The target is the anaerobic ribonucleoside-triphosphate reductase-activating protein from Acholeplasma.

Target sequence: MSNTSTLKLRVNDFISDSIVDGFGLRFVVFTQGCNLRCPGCHNPSTHALDEGKLIELTEIRKKWKRNPLLHGITISGGEPFLQPEPVLELIKMAHEDGLDVNIYSGNTYETLKKKDCPFIHEILKEADILIDGPFIQQLKNLNLLWRGSSNQRIIDLKKTNLTQELVIIPDS

Starting minibinder sequence: GIIEKLKKKYGLSDESVNILVDVIKENPDLTFSDEDLDLAFKELARYSNPEDVQRTSYNIVYYFKFYKR

Modelled complex:
């Protein structure tokens, strides 16, 4: 196990207090790097794997601790699952601070479960909510919570892990 | 009033503000304080495309309906 005080995450940007990026008031981390090239992607600046800034996880934690009103953090961006080790540790830090975790992926839950990576499997056990699936222009819908197209799902990971059946949270 | 003050503060277009107001009117049970409107306009300012503004307005109203008391 790496020394967590030295772990870094490649980050595109932050939003300190968002009400539109998951359940409740969120600190948002936009990770840098995405190997998916979804047509019409809303975050193209997050695609390059070698752009953004490497930031120590403890520095990210300091940023969110400035706002005691946060309900949780949201890990979005390009593709957070390209950096599974630091993302997993960030989730654990958020939970230590009483914050829940919503995480995005352009991959489906089913695709993520098949990956041979213990860090990815631990993220799926530790995060609270997964918002999965690629943006698909032909399925665009303007009345979806935190998503752009109707193929994308809001998955309750806690209940999914408890019941061993996929639990999808409906929009209404 | 407060709507024009916040529109100027965040550099929002009439179109963006009208989209948000229309979505708010669809939820007449909600009341928005000046602080609530400031937060809503701040979020709206992240976007300029009318479709993104519509989607964001939906999410803003959801927040105030279920999380802000």
């Amino acid at each position: 196990m790496s020394n967590t005080s030295t772990l870094k995450l490649r980050v595109n940007d932050f939003i300190s207090d968002s009400i539109v990026d998951g359940f409740g008031l969120r600190f948002v981390v936009f990770t840098q790097g995405c190997n998916l090239r979804c047509p019409g992607c809303h975050n193209p600046s997050t695609h390059a794997l070698d752009e953004g800034k490497l930031i120590e996880l403890t520095e990210i934690r300091k940023k969110w601790k400035r706002n005691p009103l946060l309900h949780g953090i949201t890990i979005s961006g390009g593709e957070p699952f390209l950096q599974p080790e630091p993302v997993l540790e960030l989730i654990k830090m958020a939970h230590e601070d009483g914050l829940d975790v919503n995480i995005y992926s352009g991959n489906t839950y089913e695709t993520l479960k098949k990956k041979d990576c213990p860090f990815i499997h631990e993220i799926l056990k530790e995060a609270d909510i997964l918002i999965d699936g690629p943006f698909i222009q032909q399925l665009k819908n303007l009345n979806l919570l935190w998503r752009g197209s109707s193929n994308q799902r809001i998955i309750d990971l806690k209940k999914t892990n408890l019941t061993q059946e996929l639990v999808i949270i409906p929009d209404s | 009033g407060i709507i024009e003050k916040l529109k100027k503060k965040y550099g929002l277009s009439d179109e963006s503000v009208n989209i948000l107001v229309d979505v708010i009117k669809e939820n007449p049970d909600l009341t928005f304080s000046d602080e609530d409107l400031d937060l809503a306009f701040k979020e709206l300012a992240r976007y300029s495309n009318p479709e993104d503004v519509q989607r964001t307005s939906y999410n803003i109203v959801y927040y105030f309906k279920f999380y802000k008391r």

All structures and outcomes here are computed predictions, and none has been tested by experiment.

Q: Binder residue L39, in helix 3, rests against the target's I19. How does L39W compare with the starting design, the first reference?

A: Predicted affinity is lower, so the reference stays. W39 spreads across the target's D17, I19 and L25, while the binder's I60 loses touch with I19. The large ring may disturb the packing around I19.

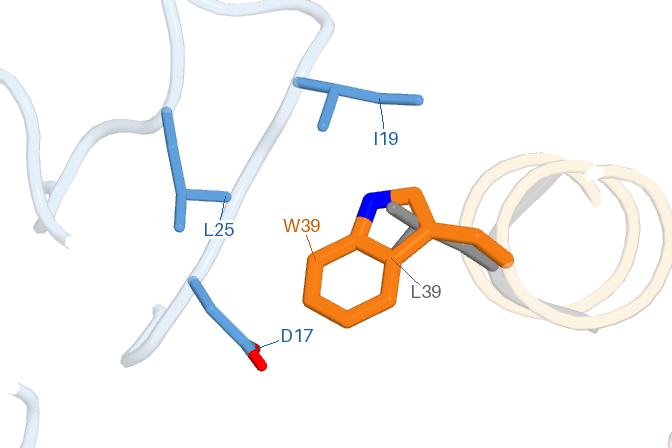
L39W beside target D17, I19 and L25, with the old side chain in gray, the new one in orange and target residues in blue. In every panel, a dashed line is a polar contact in that particular model; the description keeps to bonds found in a majority of the models.

Q: In binder helix 4, R55 only grazes the target's L142, L144 and R147. What does R55E do?

A: The design ranks worse and is set aside. E55 lies against L142, but the binder's E43 and R46 lose their packing with target S18 and I15, respectively. A carboxylate is probably a poor partner for leucine.

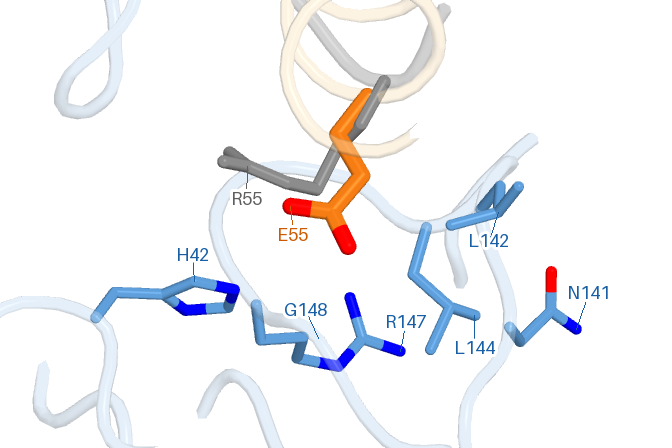
R55E with target L142, L144, R147 and G148.

Q: Next to that lightly engaged R55, the binder's Y58 covers target N143, L144 and L145, and Y62 touches L145 and W146. What happens with R55M, Y58H and Y62H together?

A: Predicted affinity rises, and this design becomes the reference. M55 meets the target's L142 and G148, H58 hydrogen-bonds to N143, and H62 keeps the tyrosine's partners. An uncharged, flexible methionine plausibly suits L142, and histidine offers a compact polar ring, but no single substitution can be given the credit.

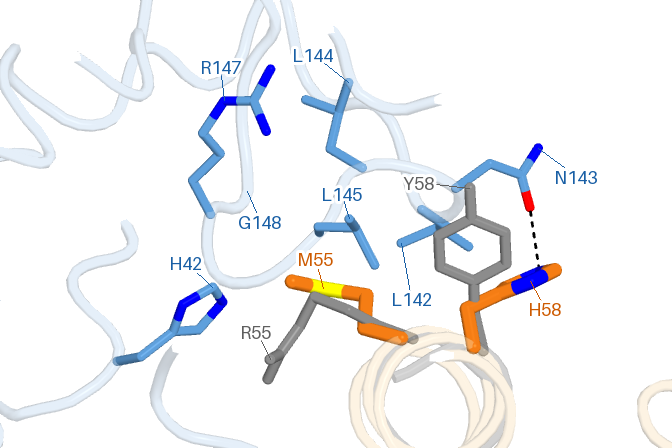
R55M and Y58H with target L142, N143, L144, L145 and G148.

Q: Binder E43, in helix 3, lies along target S18, I19 and V20 and hydrogen-bonds to the I19 backbone. How does E43N fare?

A: It ranks better, and N43 is carried forward in the new reference. The asparagine gives up V20 but hydrogen-bonds to the backbone of both D17 and I19. An amide can donate as well as accept hydrogen bonds, and removing a negative charge near the target's D17 and D21 probably helps too.

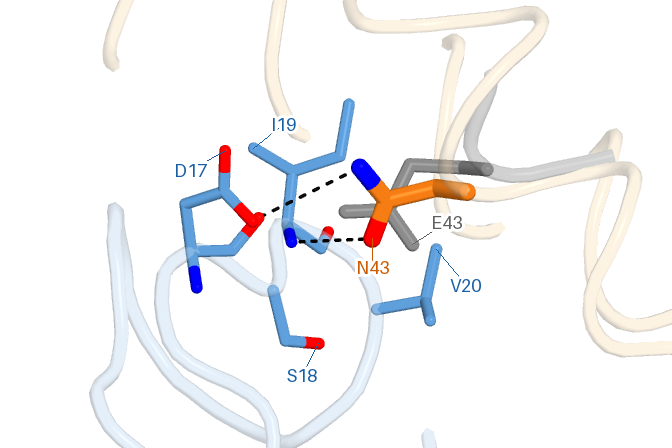
E43N along target D17, S18, I19 and V20.

Q: T56, in binder helix 4, sits against the target's V20. What follows from T56A?

A: Predicted affinity is higher, and the reference now includes A56. Alanine hardly reaches V20, but the binder's Y47 now leans on that valine, and H58 gains contact with target L145. The smaller side chain may let its neighbours settle closer to the target.

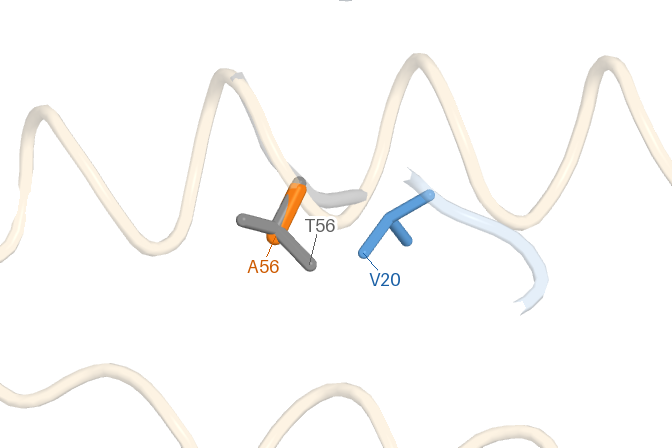
T56A next to target V20.

Q: Binder L39 touches target I19, E51 forms a salt bridge with K140 and touches L142, and Y63 covers I19, G24 and L25. What is the effect of combining L39F, E51Q and Y63T?

A: Predicted affinity falls sharply, and the reference is unchanged. F39 trades I19 for D17, Q51 replaces the salt bridge with a hydrogen bond, and T63 bonds to the I19 backbone but lets go of L25. The binder's N43 also loses its bond to D17. Crowding near D17, the missing charge and the missing tyrosine ring could each contribute.

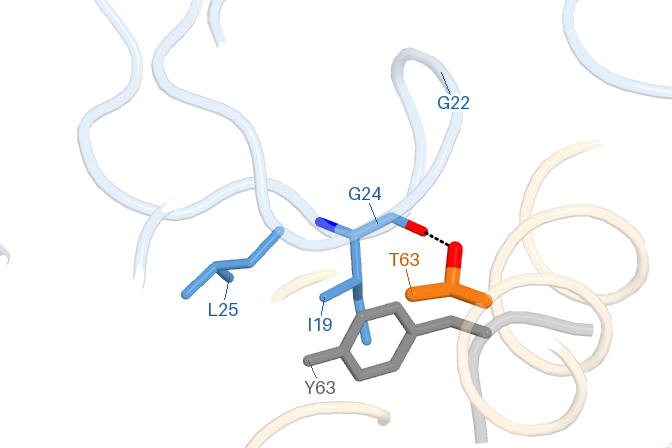
Y63T with target I19, G24 and L25.

Q: With binder L39 still resting on target I19, what does L39Y do by itself?

A: This design ranks far worse and is dropped. Y39 hydrogen-bonds to the target's D17 and touches I19 and L25. However, the binder's K42 loses its packing against D17, and N43 loses both its D17 backbone bond and its contact with S18. Every aromatic tried at position 39 reaches D17, which suggests that a ring here intrudes on the neighbouring contacts.

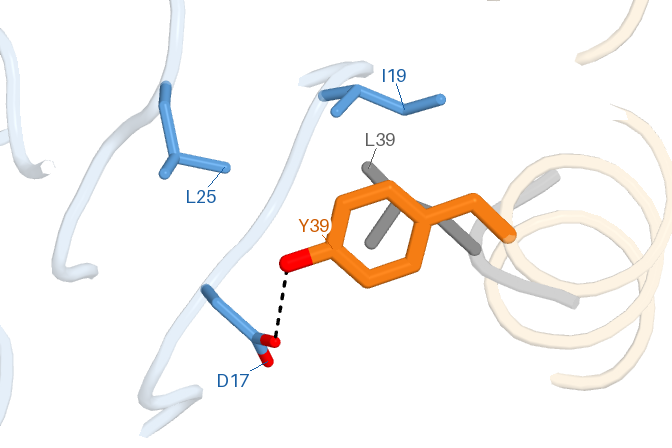
L39Y beside target D17, I19 and L25.

Q: In binder helix 3, R46 touches target I15, hydrogen-bonds to S18 and forms a salt bridge with D21. How does R46H compare?

A: Predicted affinity drops, so arginine stays. Of those partners H46 keeps only I15, and gains elsewhere, including a hydrogen bond from binder D52 to target H42, do not compensate. Histidine is shorter and mostly uncharged, which likely explains the loss of S18 and D21.

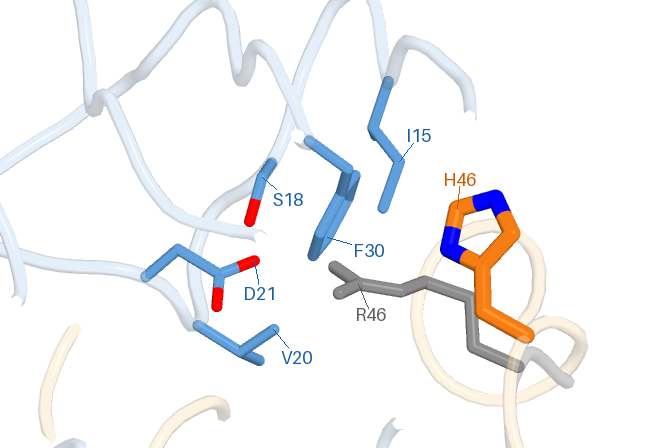
R46H with target I15, S18 and D21.

Q: Binder E51 pairs with the target's K140 and lies against L142. What comes of E51D?

A: Predicted affinity is about the same, and the reference keeps E51. D51 preserves the salt bridge and the L142 contact. The long, flexible lysine can presumably reach either acid.

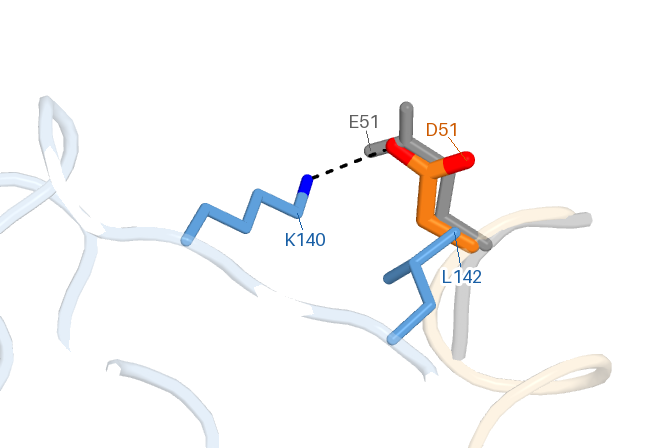
E51D with target K140 and L142.

Q: F66, in binder helix 4, has no consistent contact with the target. What does F66Y bring?

A: The design ranks level with the reference and is not adopted. Y66 just brushes S172, the last residue of the target chain. The added hydroxyl seems too peripheral to matter.

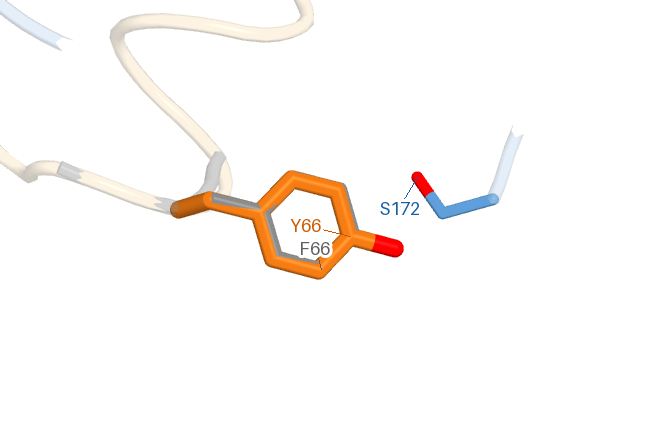
F66Y near target S172.

Q: Binder N43 bonds to the backbone of target D17 and I19, R46 engages I15, S18 and D21, and E51 pairs with K140. How do N43H, R46L and E51M perform together?

A: Predicted affinity is much lower, and none of them is kept. H43 retains the backbone bonds and adds V20, but L46 makes no lasting target contact, and M51 touches K140 and L142 without a charge to pair. The lost salt bridges are a likely cause, in line with R46H, although the individual effects cannot be separated.

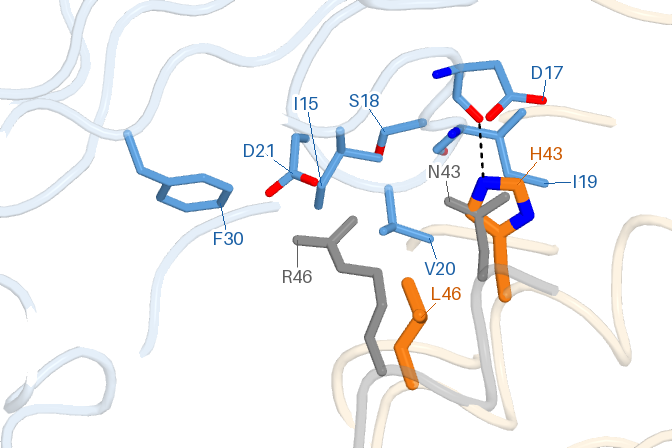
N43H and R46L with target I15, D17, S18, I19, V20 and D21.

Q: I60, in binder helix 4, nestles against target I19 and V20. What happens with I60V?

A: It ranks worse, leaving I60 in place. V60 reaches only I19. The binder's Y47 also slips off V20, and R46 loses its hydrogen bond to S18. Removing even one carbon may loosen the fit around this hydrophobic tip of the target loop.

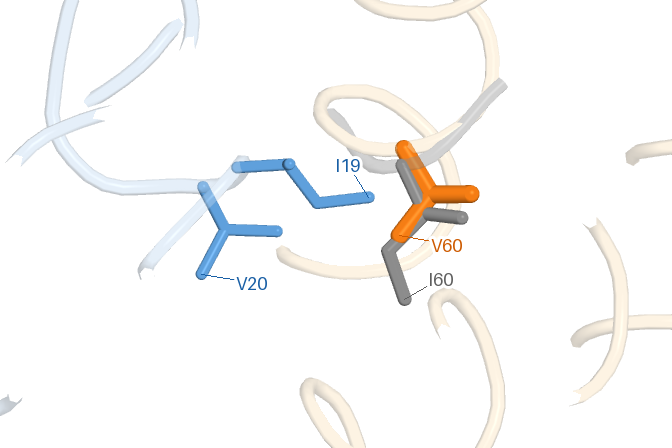
I60V against target I19 and V20.

Q: Binder K42 forms a salt bridge with target D17, D52 grazes H42, and N59 touches V20 and W146 while bonding to the W146 backbone. What do K42F, D52N and N59S do together?

A: Predicted affinity holds roughly steady, and the reference stands. F42 lies against D17 without a salt bridge, N52 still only grazes H42, and S59 keeps just V20. The contacts do not explain why these losses cost so little. They may be dispensable, or the substitutions may offset one another.

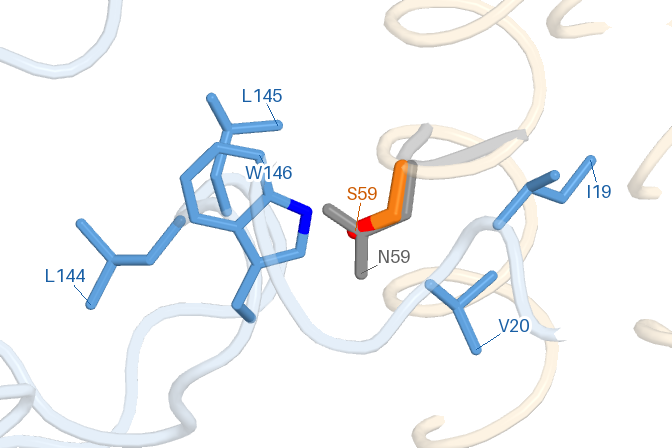
N59S with target V20 and W146.

Q: Y47, in the binder loop between helices 3 and 4, leans on target V20. How does Y47F fare?

A: The ranking barely moves, and Y47 is retained. F47 makes the same contact, so the ring, rather than the hydroxyl, appears to be what V20 uses.

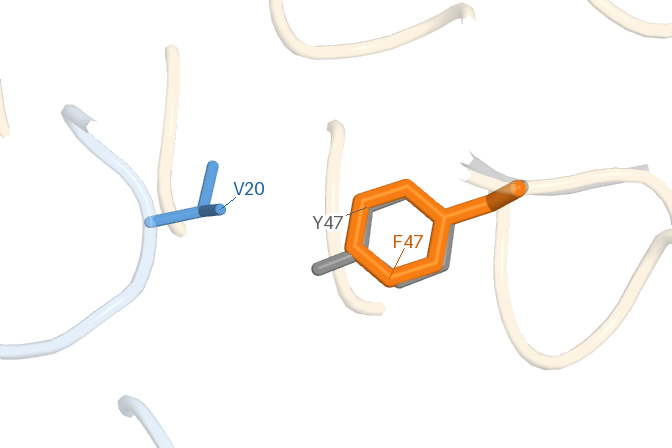
Y47F beside target V20.

Q: Near the end of binder helix 4, Y67 lies over target F23 and G24. What is the result of Y67M?

A: Predicted affinity is essentially unchanged, so the reference keeps Y67. M67 holds both partners and reaches the target's W146, while binder H62 loses W146 and H58 loses L145. The contacts seem to be redistributed with no net gain, and this patch apparently accepts a nonaromatic hydrophobic side chain.

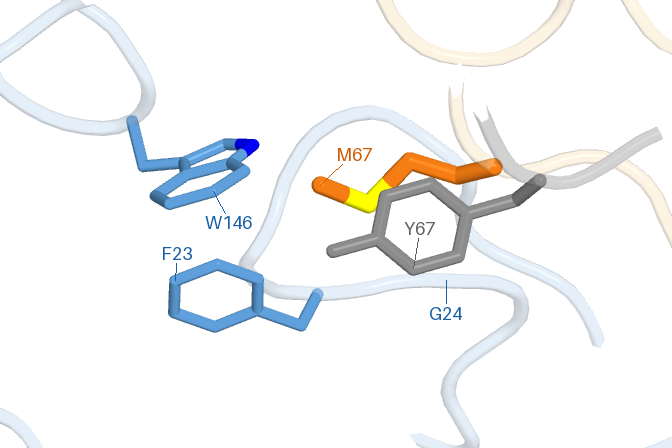
Y67M with target F23, G24 and W146.

The best design overall carries E43N, R55M, T56A, Y58H and Y62H. It ranks far better than the starting design, and its interface is predicted with confidence.

Final sequence: GIIEKLKKKYGLSDESVNILVDVIKENPDLTFSDEDLDLAFKNLARYSNPEDVQMASHNIVHYFKFYKR

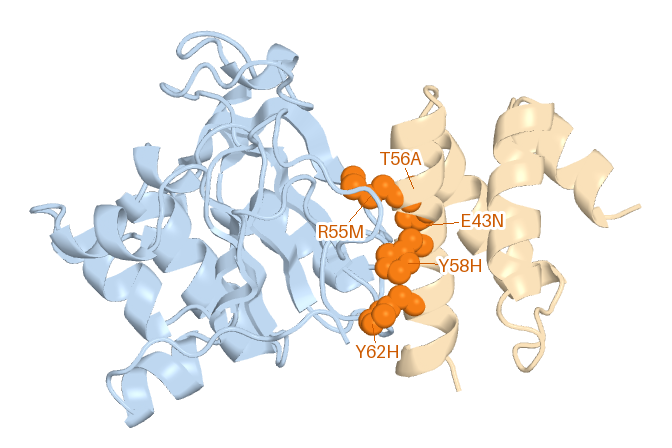
The whole final complex, with the target in pale blue, the binder in pale orange and side chains that differ from the start as orange spheres.

The predictions favor a binder that grips two mostly looped stretches of the target, I15 to L25 and K140 to G148. In the first, target I19 and V20 call for closely fitted hydrophobic side chains: leucine at binder position 39, isoleucine at 60 and an aromatic ring at 47, with a small alanine at 56. Binder Y63 and F64 also surround I19, and tyrosine or methionine at 67 covers target F23 and G24. The polar part of this stretch favors a neutral asparagine at 43 for the backbone of D17 and I19, and arginine at 46 for S18 and D21.

Along the second stretch, the favored binder places an acid of either length at 51 opposite target K140. Methionine at 55 meets L142, and histidines at 58 and 62 line N143, L145 and W146, though these three are supported only as a set.

The predictions argue against aromatic rings at binder position 39, glutamate at 43 or 55, replacing R46 with a shorter, uncharged residue, and trimming I60 to valine. Designs that remove the charge at 51 or the ring at 63 also rank poorly, but they carry other substitutions, so those warnings are less certain.